Engineer: The target is a JAB domain-containing protein from Cystobacterineae, possibly just one domain of it: MPDFGSFDNYSDALLAACPLILKQPNAVAGRPSDPNFRLHWQNSREYCAWIYLTPDGKYEMSMLATNYTQDNPLLRQCRLPPDVEHSRYSADQIGYVFAVHNHPYPDELSDGDIRFIVDQGLKHGFYIETEGRKIPLGIVAFFSNSLAATCDGFYQYIPATNELLKWTPEAEGHWRSDVIGEVLWDNGDYRIKRR

The starting minibinder is: GFYHPPIKDEEDRELIRELIEAKRRAAKSIGTPELKENLKEVVRLQSILAKRYPYLKTELDFNEKAVKNYINPVILGTVLNYQIWQMKELLR

Structure prediction before any mutation:
């Protein structure tokens, strides 16, 4: 179990997860325009975890998973276990809030990301309700704009609304969200309606 | 990720094609009076397929957490389309 801590709200948990994941080995590759980007990207790795809610009202993060063994350098997707193993609570007592991972550069969510979180919504539910709040399930990709492990933003997809969002930091710890698109499903496929 | 082996039995493959079309019809009827009858056909075909292939139950059944989700037309449309994709993967 990572020494991540325990939070009273999901926003603080999410913002603590970002730098924790981005500081993992090879989690950042810089920008595609950087001279050594190809090398950094080829060596890059994705890490993933669940942010979840416990029955005692705390938000926690599961152990990090990764794709340490790479037989194909084109495969970036971290394989997140579908269930959280908790020392005190059974899997059916856990509220699943965010599947979080890094992208080694500011890249949008992939087809695999979008389909994964829909699958998890079927399994775990597309919302959790707690103390008069309704929290939608989402998938999140953290990124840095450089080789430094700074939390420069994240992309989010919410299957319950099909919104695609980009979150970026503002002064004094405030964050701005922008709806950058909408997933429009048709006949088993989808297109993204850009904003 | 999700992975299931392709289904080879031609009768079962035809059932899957019928189920795909039933789910497509249900998705297109969201927000209309026809939705209720279209969903009944989806459930009927799903029950036949899940009986033949029990390992597909999680993709074909509604769990208690999902029942409320099927009232929401956005979630219903997403779920039906995800399941269409799953069924097409069985036919590859």
């Amino acid at each position: 179990m990572p020494d991540f801590g325990s939070f009273d709200n999901y926003s603080d948990a999410l913002l603590a997860a970002c730098p924790l994941i981005l500081k993992q080995p090879n989690a950042v590759a810089g920008r595609p325009s950087d001279p050594n980007f190809r090398l950094h990207w080829q060596n890059s790795r994705e890490y993933c975890a669940w942010i979840y809610l416990t029955p005692d009202g705390k938000y926690e993060m599961s152990m990090l998973a990764t794709n340490y063994t790479q037989d194909n350098p084109l495969l970036r997707q971290c394989r997140l276990p579908p269930d959280v193993e908790h020392s005190r609570y059974s899997a059916d007592q856990i509220g699943y809030v965010f599947a979080v991972h890094n992208h080694p550069y500011p890249d949008e969510l992939s087809d695999g990301d979008i389909r994964f979180i829909v699958d998890q919504g079927l399994k775990h539910g597309f919302y959790i309700e707690t103390e008069g709040r309704k929290i939608p399930l989402g998938i999140v990709a953290f990124f840095s704009n450089s080789l430094a492990a700074t939390c420069d933003g994240f992309y989010q997809y919410i299957p319950a609304t099909n919104e695609l969002l980009k979150w970026t930091p503002e002064a004094e710890g405030h964050w701005r969200s922008d709806v950058i698109g909408e997933v429009l499903w048709d006949n088993g496929d989808y297109r993204i309606k850009r904003r | 990720g999700f992975y299931h082996p392709p289904i080879k039995d031609e009768e079962d493959r035809e059932l899957i094609r019928e189920l795909i079309e039933a789910k497509r019809r249900a998705a297109k009827s969201i927000g209309t009076p026809e939705l209720k009858e279209n969903l009944k056909e989806v459930v009927r075909l799903q029950s036949i397929l899940a009986k033949r292939y029990p390992y597909l139950k999680t993709e074909l059944d509604f769990n208690e957490k999902a029942v409320k989700n099927y009232i929401n037309p956005v979630i219903l449309g997403t779920v039906l389309n995800y399941q269409i994709w799953q069924m097409k993967e069985l036919l590859r």

Analyst: Every structure and outcome here reflects a computed prediction of the interface, not a laboratory measurement.

Engineer: What does Thr78 to Ile, in the binder's fourth helix, do?

Analyst: Computed binding goes down sharply. Thr78 rests against target Val118 and Trp185 and hydrogen-bonds to Asn162, whereas the Ile design cannot be placed reliably. The site probably needs the hydroxyl, the smaller size, or both. The starting binder remains the parent sequence.

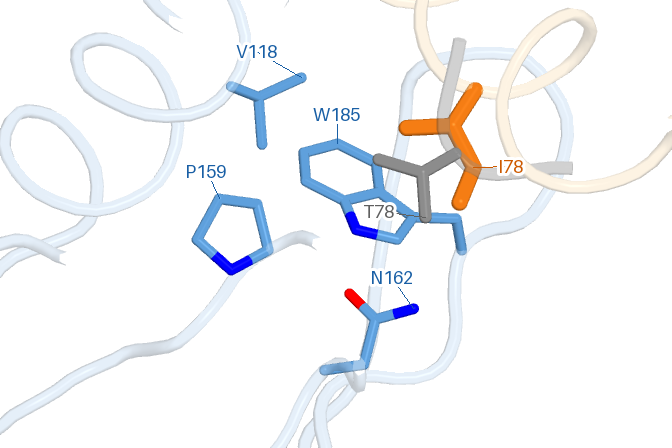
Binder Thr78 to Ile, with the old side chain gray, the new one orange, and target Val118, Pro159, Asn162 and Trp185 blue. These views use one predicted model apiece and draw its polar contacts as dashes; a bond that most other predictions lack is treated as absent in the text.

Engineer: How about Val79 to Ile with Trp85 to Tyr, in the same helix?

Analyst: That design scores below the parent sequence. Position 79 still meets target Leu122 and Phe126, and position 85 still meets target Arg115 and Gly188, so the contacts don't explain the drop. Neither swap is kept.

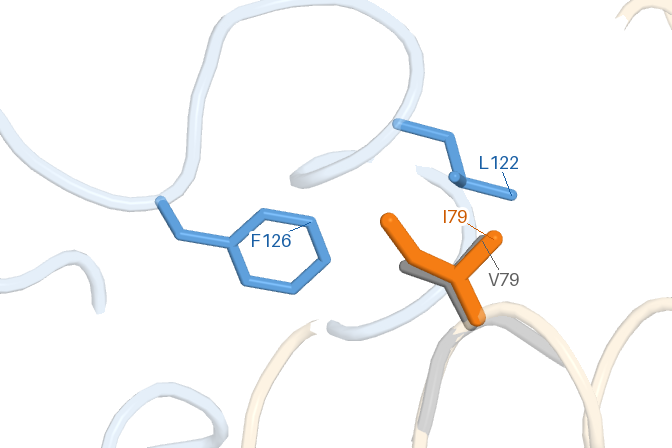
Binder Val79 to Ile beside target Leu122 and Phe126.

Engineer: And Arg24 to Ala in the first helix, with Lys68 to Arg in the third?

Analyst: Computed binding is about the same, and the parent sequence stays. Ala24 only grazes target Asn187, which Arg24 lies against, suggesting that contact is dispensable. Neither residue at 68 engages the target steadily.

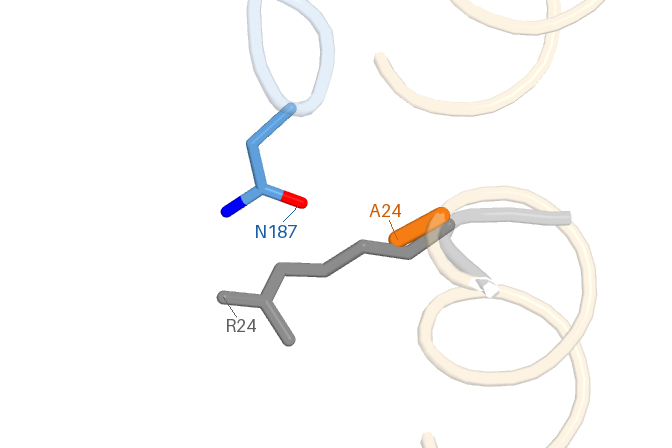
Binder Arg24 to Ala near target Asn187.

Engineer: What happens with Asn63 to Phe, in the third helix?

Analyst: It is a far better predicted binder and becomes the parent sequence. Asn63 hydrogen-bonds to the backbone of target Leu122 and Lys123, yet Phe63 has no lasting target contact. Instead, binder Phe62 settles against target Leu122, while binder Asn69 leaves target Phe126. The benefit may be indirect, through a change in how this helix sits.

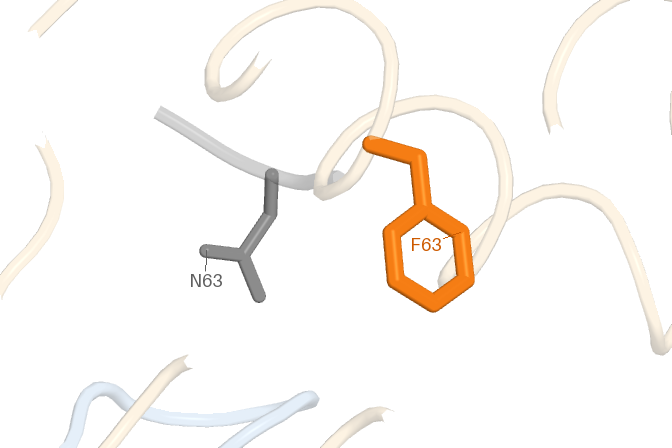
Binder Asn63 to Phe, with the old binder overlaid on the new pose and no target residue close enough to draw.

Engineer: What about Tyr82 to Ile, in the fourth helix?

Analyst: The calculation strongly disfavors it, so Tyr stays. Tyr82 spans target Arg115, Val118, Asp119 and Leu122 and hydrogen-bonds to Asp119. Ile keeps Arg115 and Val118 and adds target Trp185, but loses the other two. Binder Gln86 now bonds to Asp119, apparently a poor substitute for the long ring and its hydroxyl.

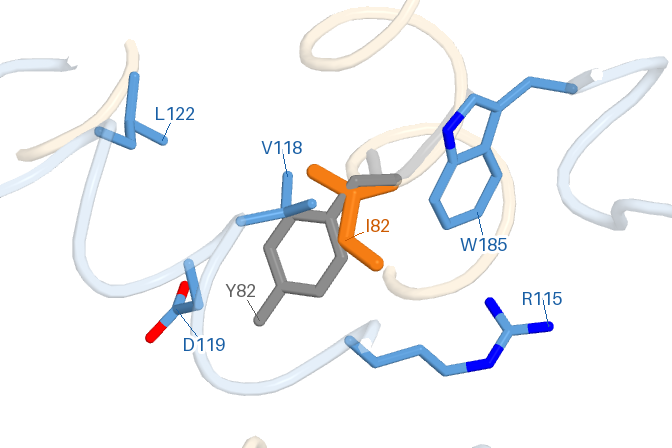
Binder Tyr82 to Ile among target Arg115, Val118, Asp119, Leu122 and Trp185.

Engineer: And Gly1 to Val at the binder's tip, with Val79 to Trp?

Analyst: This design scores far below the parent sequence and is dropped. No dependable bound arrangement emerges. Gly1 has no stable target contact to lose, so the likelier cause is Trp crowding target Leu122 and Phe126, though the pairing leaves that uncertain.

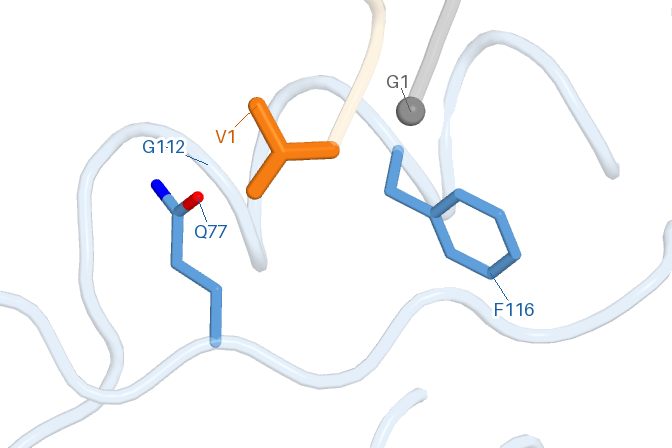
Binder Gly1 to Val with target Gln77, Gly112 and Phe116.

Engineer: How does Val79 to Phe fare with Gln83 to Lys, one turn along?

Analyst: Computed binding falls steeply, and neither is kept. In the parent sequence, Val79 nestles against target Leu122 and Phe126 while Gln83 skims Leu122; with the swaps, the binder's placement is uncertain. Excess bulk at 79 again fits, but the added charge could contribute.

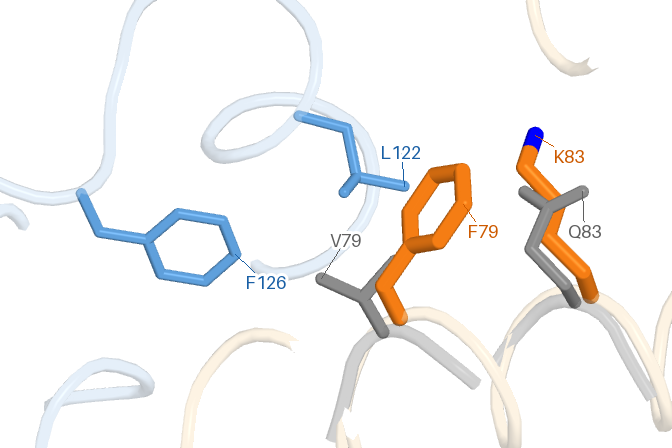
Binder Val79 to Phe and Gln83 to Lys beside target Leu122 and Phe126.

Engineer: What of Phe62 to His in the third helix, with Ile71 to Ser in the following loop?

Analyst: Computed binding goes up, making this the parent sequence. His62 keeps target Leu122 and adds Lys123, perhaps because a polar ring suits that partly charged surface. Position 71 has no steady partner before or after, but binder Tyr70 now lies against target Phe126 and hydrogen-bonds to its backbone, and binder Tyr3 meets target Arg79. Neither swap can take sole credit.

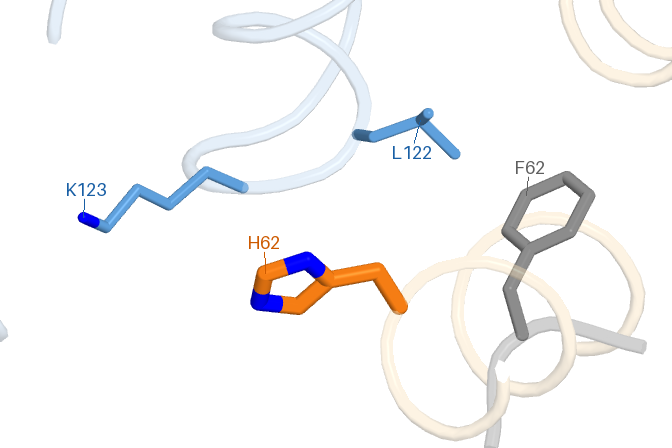
Binder Phe62 to His beside target Leu122 and Lys123, with the old binder overlaid on the new pose.

Engineer: And Leu19 to Phe, in the first helix?

Analyst: That is expected to reduce affinity, so Leu stays. Neither residue holds the target, yet binder Tyr3 and Tyr70 lose their packing against target Arg79 and Tyr127, respectively. The larger ring may disturb the binder's own fold.

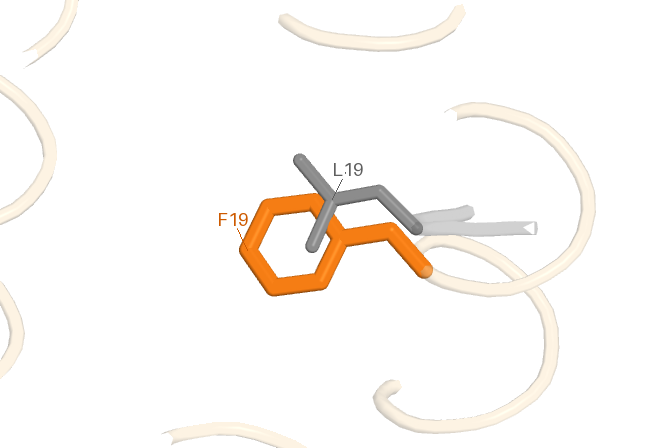
Binder Leu19 to Phe, with no target residue near enough to show.

Engineer: What comes of His62 to Gln with Tyr82 to Asn?

Analyst: It is a much poorer predicted binder and is set aside. Gln62 preserves the contacts with target Leu122 and Lys123. Asn82 still hydrogen-bonds to target Asp119, joined by binder Gln86, but packs only against target Val118. Binder Tyr3 and Tyr70 lose packing too. This suggests the hydrogen bond cannot replace Tyr82's ring.

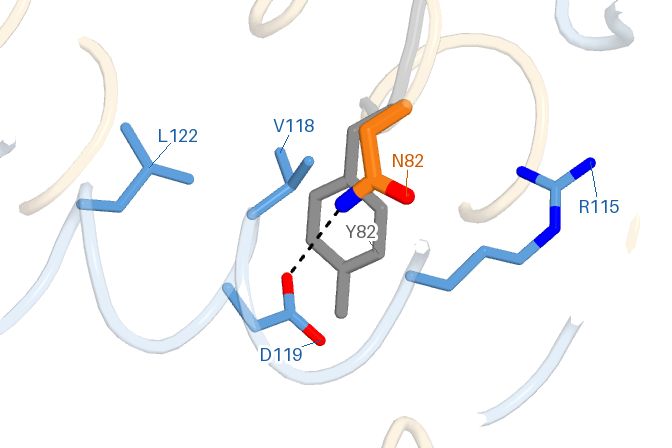
Binder Tyr82 to Asn among target Arg115, Val118, Asp119 and Leu122.

Engineer: How about Tyr3 to Asn in the opening loop, with Lys51 to Arg in the second helix?

Analyst: The pair is disfavored by the calculation and isn't kept. Tyr3 lies against target Arg79 and hydrogen-bonds to it, and the shorter Asn loses both interactions. That is the likelier cause, since neither residue at 51 has a regular target partner.

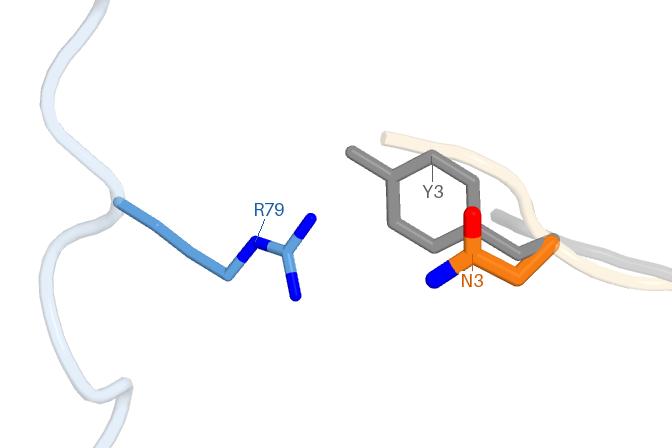
Binder Tyr3 to Asn near target Arg79.

Engineer: And Arg24 to Glu, with Ile75 to Leu in the fourth helix?

Analyst: Computed binding drops a long way, so the parent sequence holds. Glu24 still touches target Asn187 but loses the hydrogen bond Arg24 makes in this parent. Leu75 retains target Phe126 and Ala160 but misses Tyr127. Binder Tyr3 and Ile84 also shed packing. Ala's earlier tolerance at 24 points toward the altered branching at 75, although Glu's negative charge may matter.

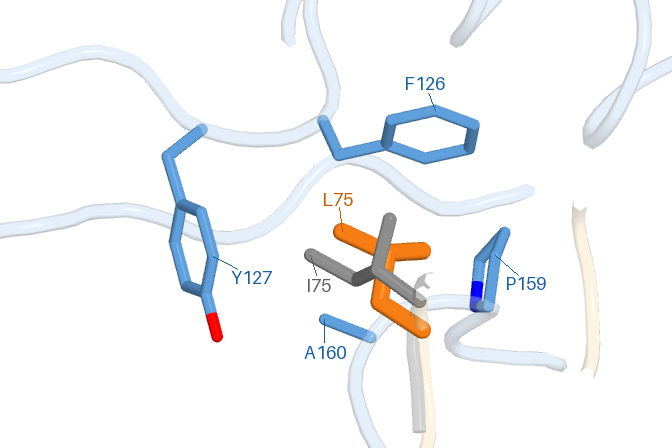
Binder Ile75 to Leu among target Phe126, Tyr127, Pro159 and Ala160.

Engineer: What about Asn72 to Val, just before the fourth helix, with Lys88 to Gln near its end?

Analyst: The design scores below the parent sequence, which stays. Hydrogen bonds to the target backbone disappear, from Asn72 to Ala160 and from Lys88 to Asn187, and binder Ile84 slips off Asn187. Val's side chain cannot hydrogen-bond and Gln is shorter than Lys, so either swap could be responsible.

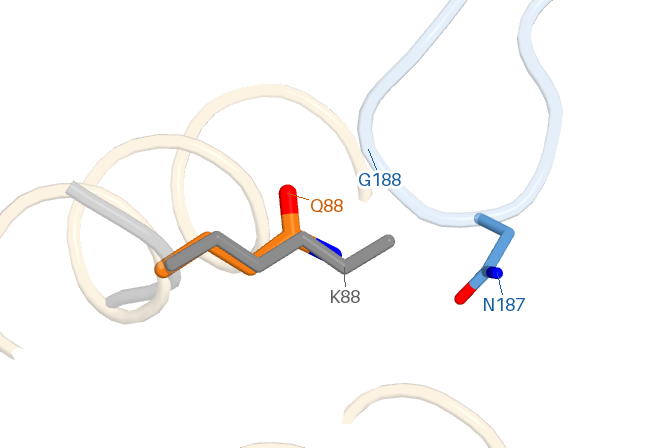
Binder Lys88 to Gln beside target Asn187 and Gly188.

Engineer: What does Tyr3 to Glu do?

Analyst: It scores about level with the parent sequence, so Tyr remains. A salt bridge to target Arg79 replaces Tyr's packing and hydrogen bond, apparently an even trade.

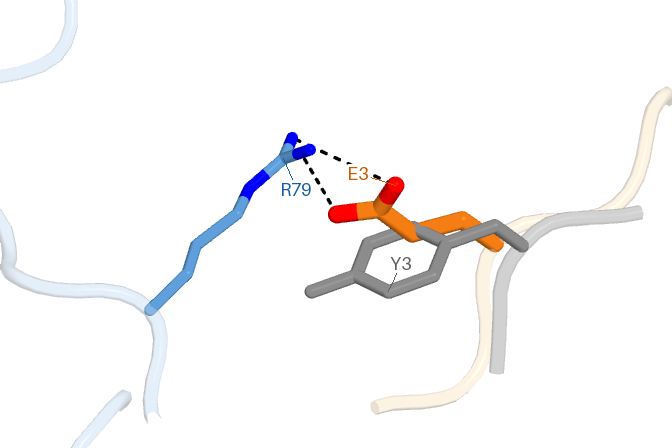
Binder Tyr3 to Glu near target Arg79.

Engineer: And Arg25 to Glu, in the first helix?

Analyst: Predicted affinity is essentially unchanged, and the swap isn't adopted. Neither side chain consistently reaches the target, which may be why reversing the charge matters little.

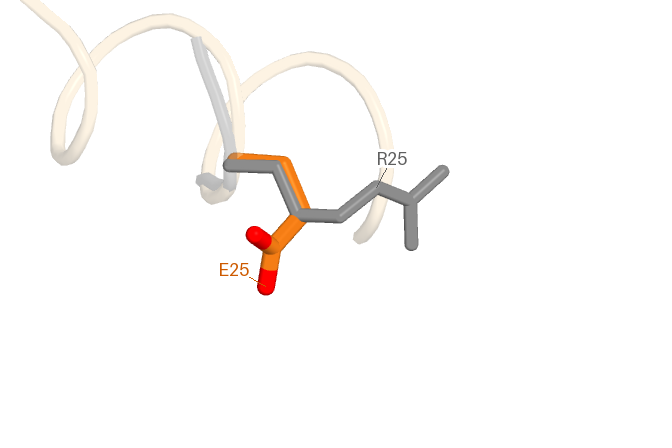
Binder Arg25 to Glu, with no target residue within drawing range.

Engineer: How does Thr78 to Tyr fare with Ile84 to Thr, both in the fourth helix?

Analyst: They are expected to reduce affinity greatly and are discarded. In the parent sequence, Thr78 hydrogen-bonds to target Asn162 and Trp185, and Ile84 covers target Asn187 and Gly188. The new design finds no reliable placement. As with Ile at 78, a larger residue may not fit, though the swap at 84 could share the blame.

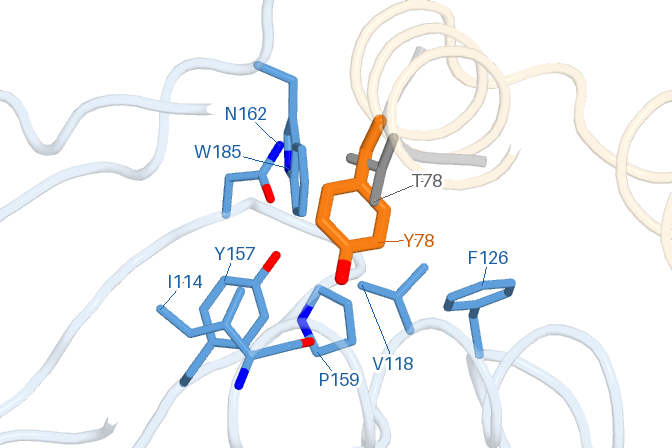
Binder Thr78 to Tyr, overlaid on the earlier pose, among target residues including Val118, Tyr157, Asn162 and Trp185.

Engineer: What about Phe63 to Thr with Trp85 to Phe?

Analyst: That design scores far below the parent sequence and isn't kept. Phe63 only brushes target Leu122 here, and Thr63 has no persistent contact. Phe85 retains Trp's partners, target Arg115 and Gly188, while binder Tyr3 loses its packing on target Arg79. These changes hardly explain so large a drop; losing Phe63's indirect effect or Trp85's broader ring might.

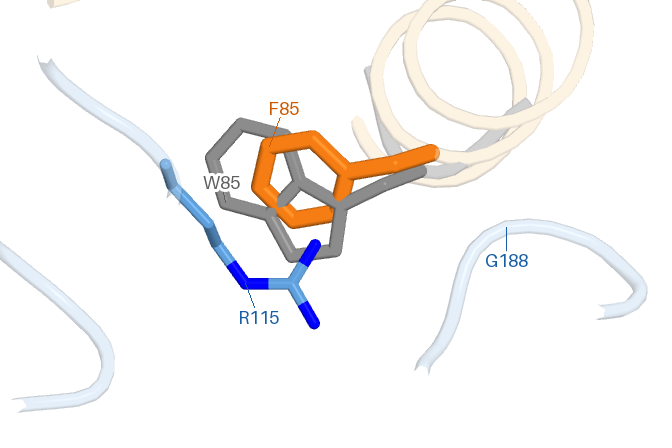
Binder Trp85 to Phe beside target Arg115 and Gly188.

Engineer: Which design comes out best overall?

Analyst: The one carrying Asn63 to Phe, Phe62 to His and Ile71 to Ser, a far better predicted binder than the start: GFYHPPIKDEEDRELIRELIEAKRRAAKSIGTPELKENLKEVVRLQSILAKRYPYLKTELDHFEKAVKNYSNPVILGTVLNYQIWQMKELLR

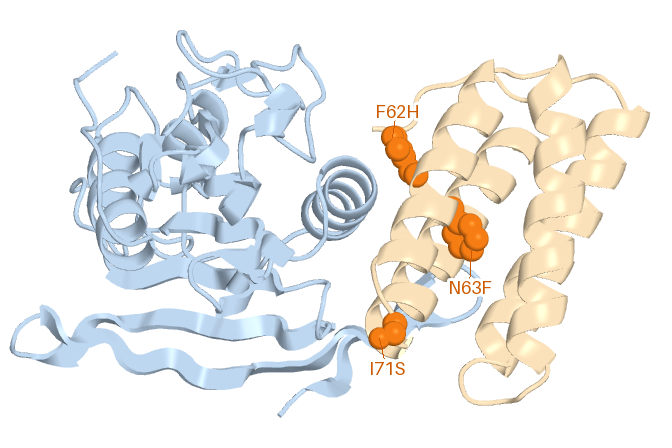
The whole final complex, with the target pale blue, the binder pale orange and side chains that differ from the start as orange spheres.

Engineer: What does this target want from a binder?

Analyst: The predictions favor an interface carried by the binder's fourth helix, with small, polar Thr78 at target Asn162 and Trp185, and Tyr82's ring and hydroxyl at the target helix around Asp119. Paired swaps suggest keeping compact, branched Ile75 and Val79 against target Phe126, and broad Trp85 against target Arg115. Binder Asn72, Lys88 and the untested Asn81 supply hydrogen bonds to the target backbone.

Around that core, the calculation favors Phe63, His62 together with Ser71, and either Tyr or Glu at binder position 3 to engage target Arg79. It argues against extra bulk at binder positions 78, 19 and probably 79, and against removing the ring at 82.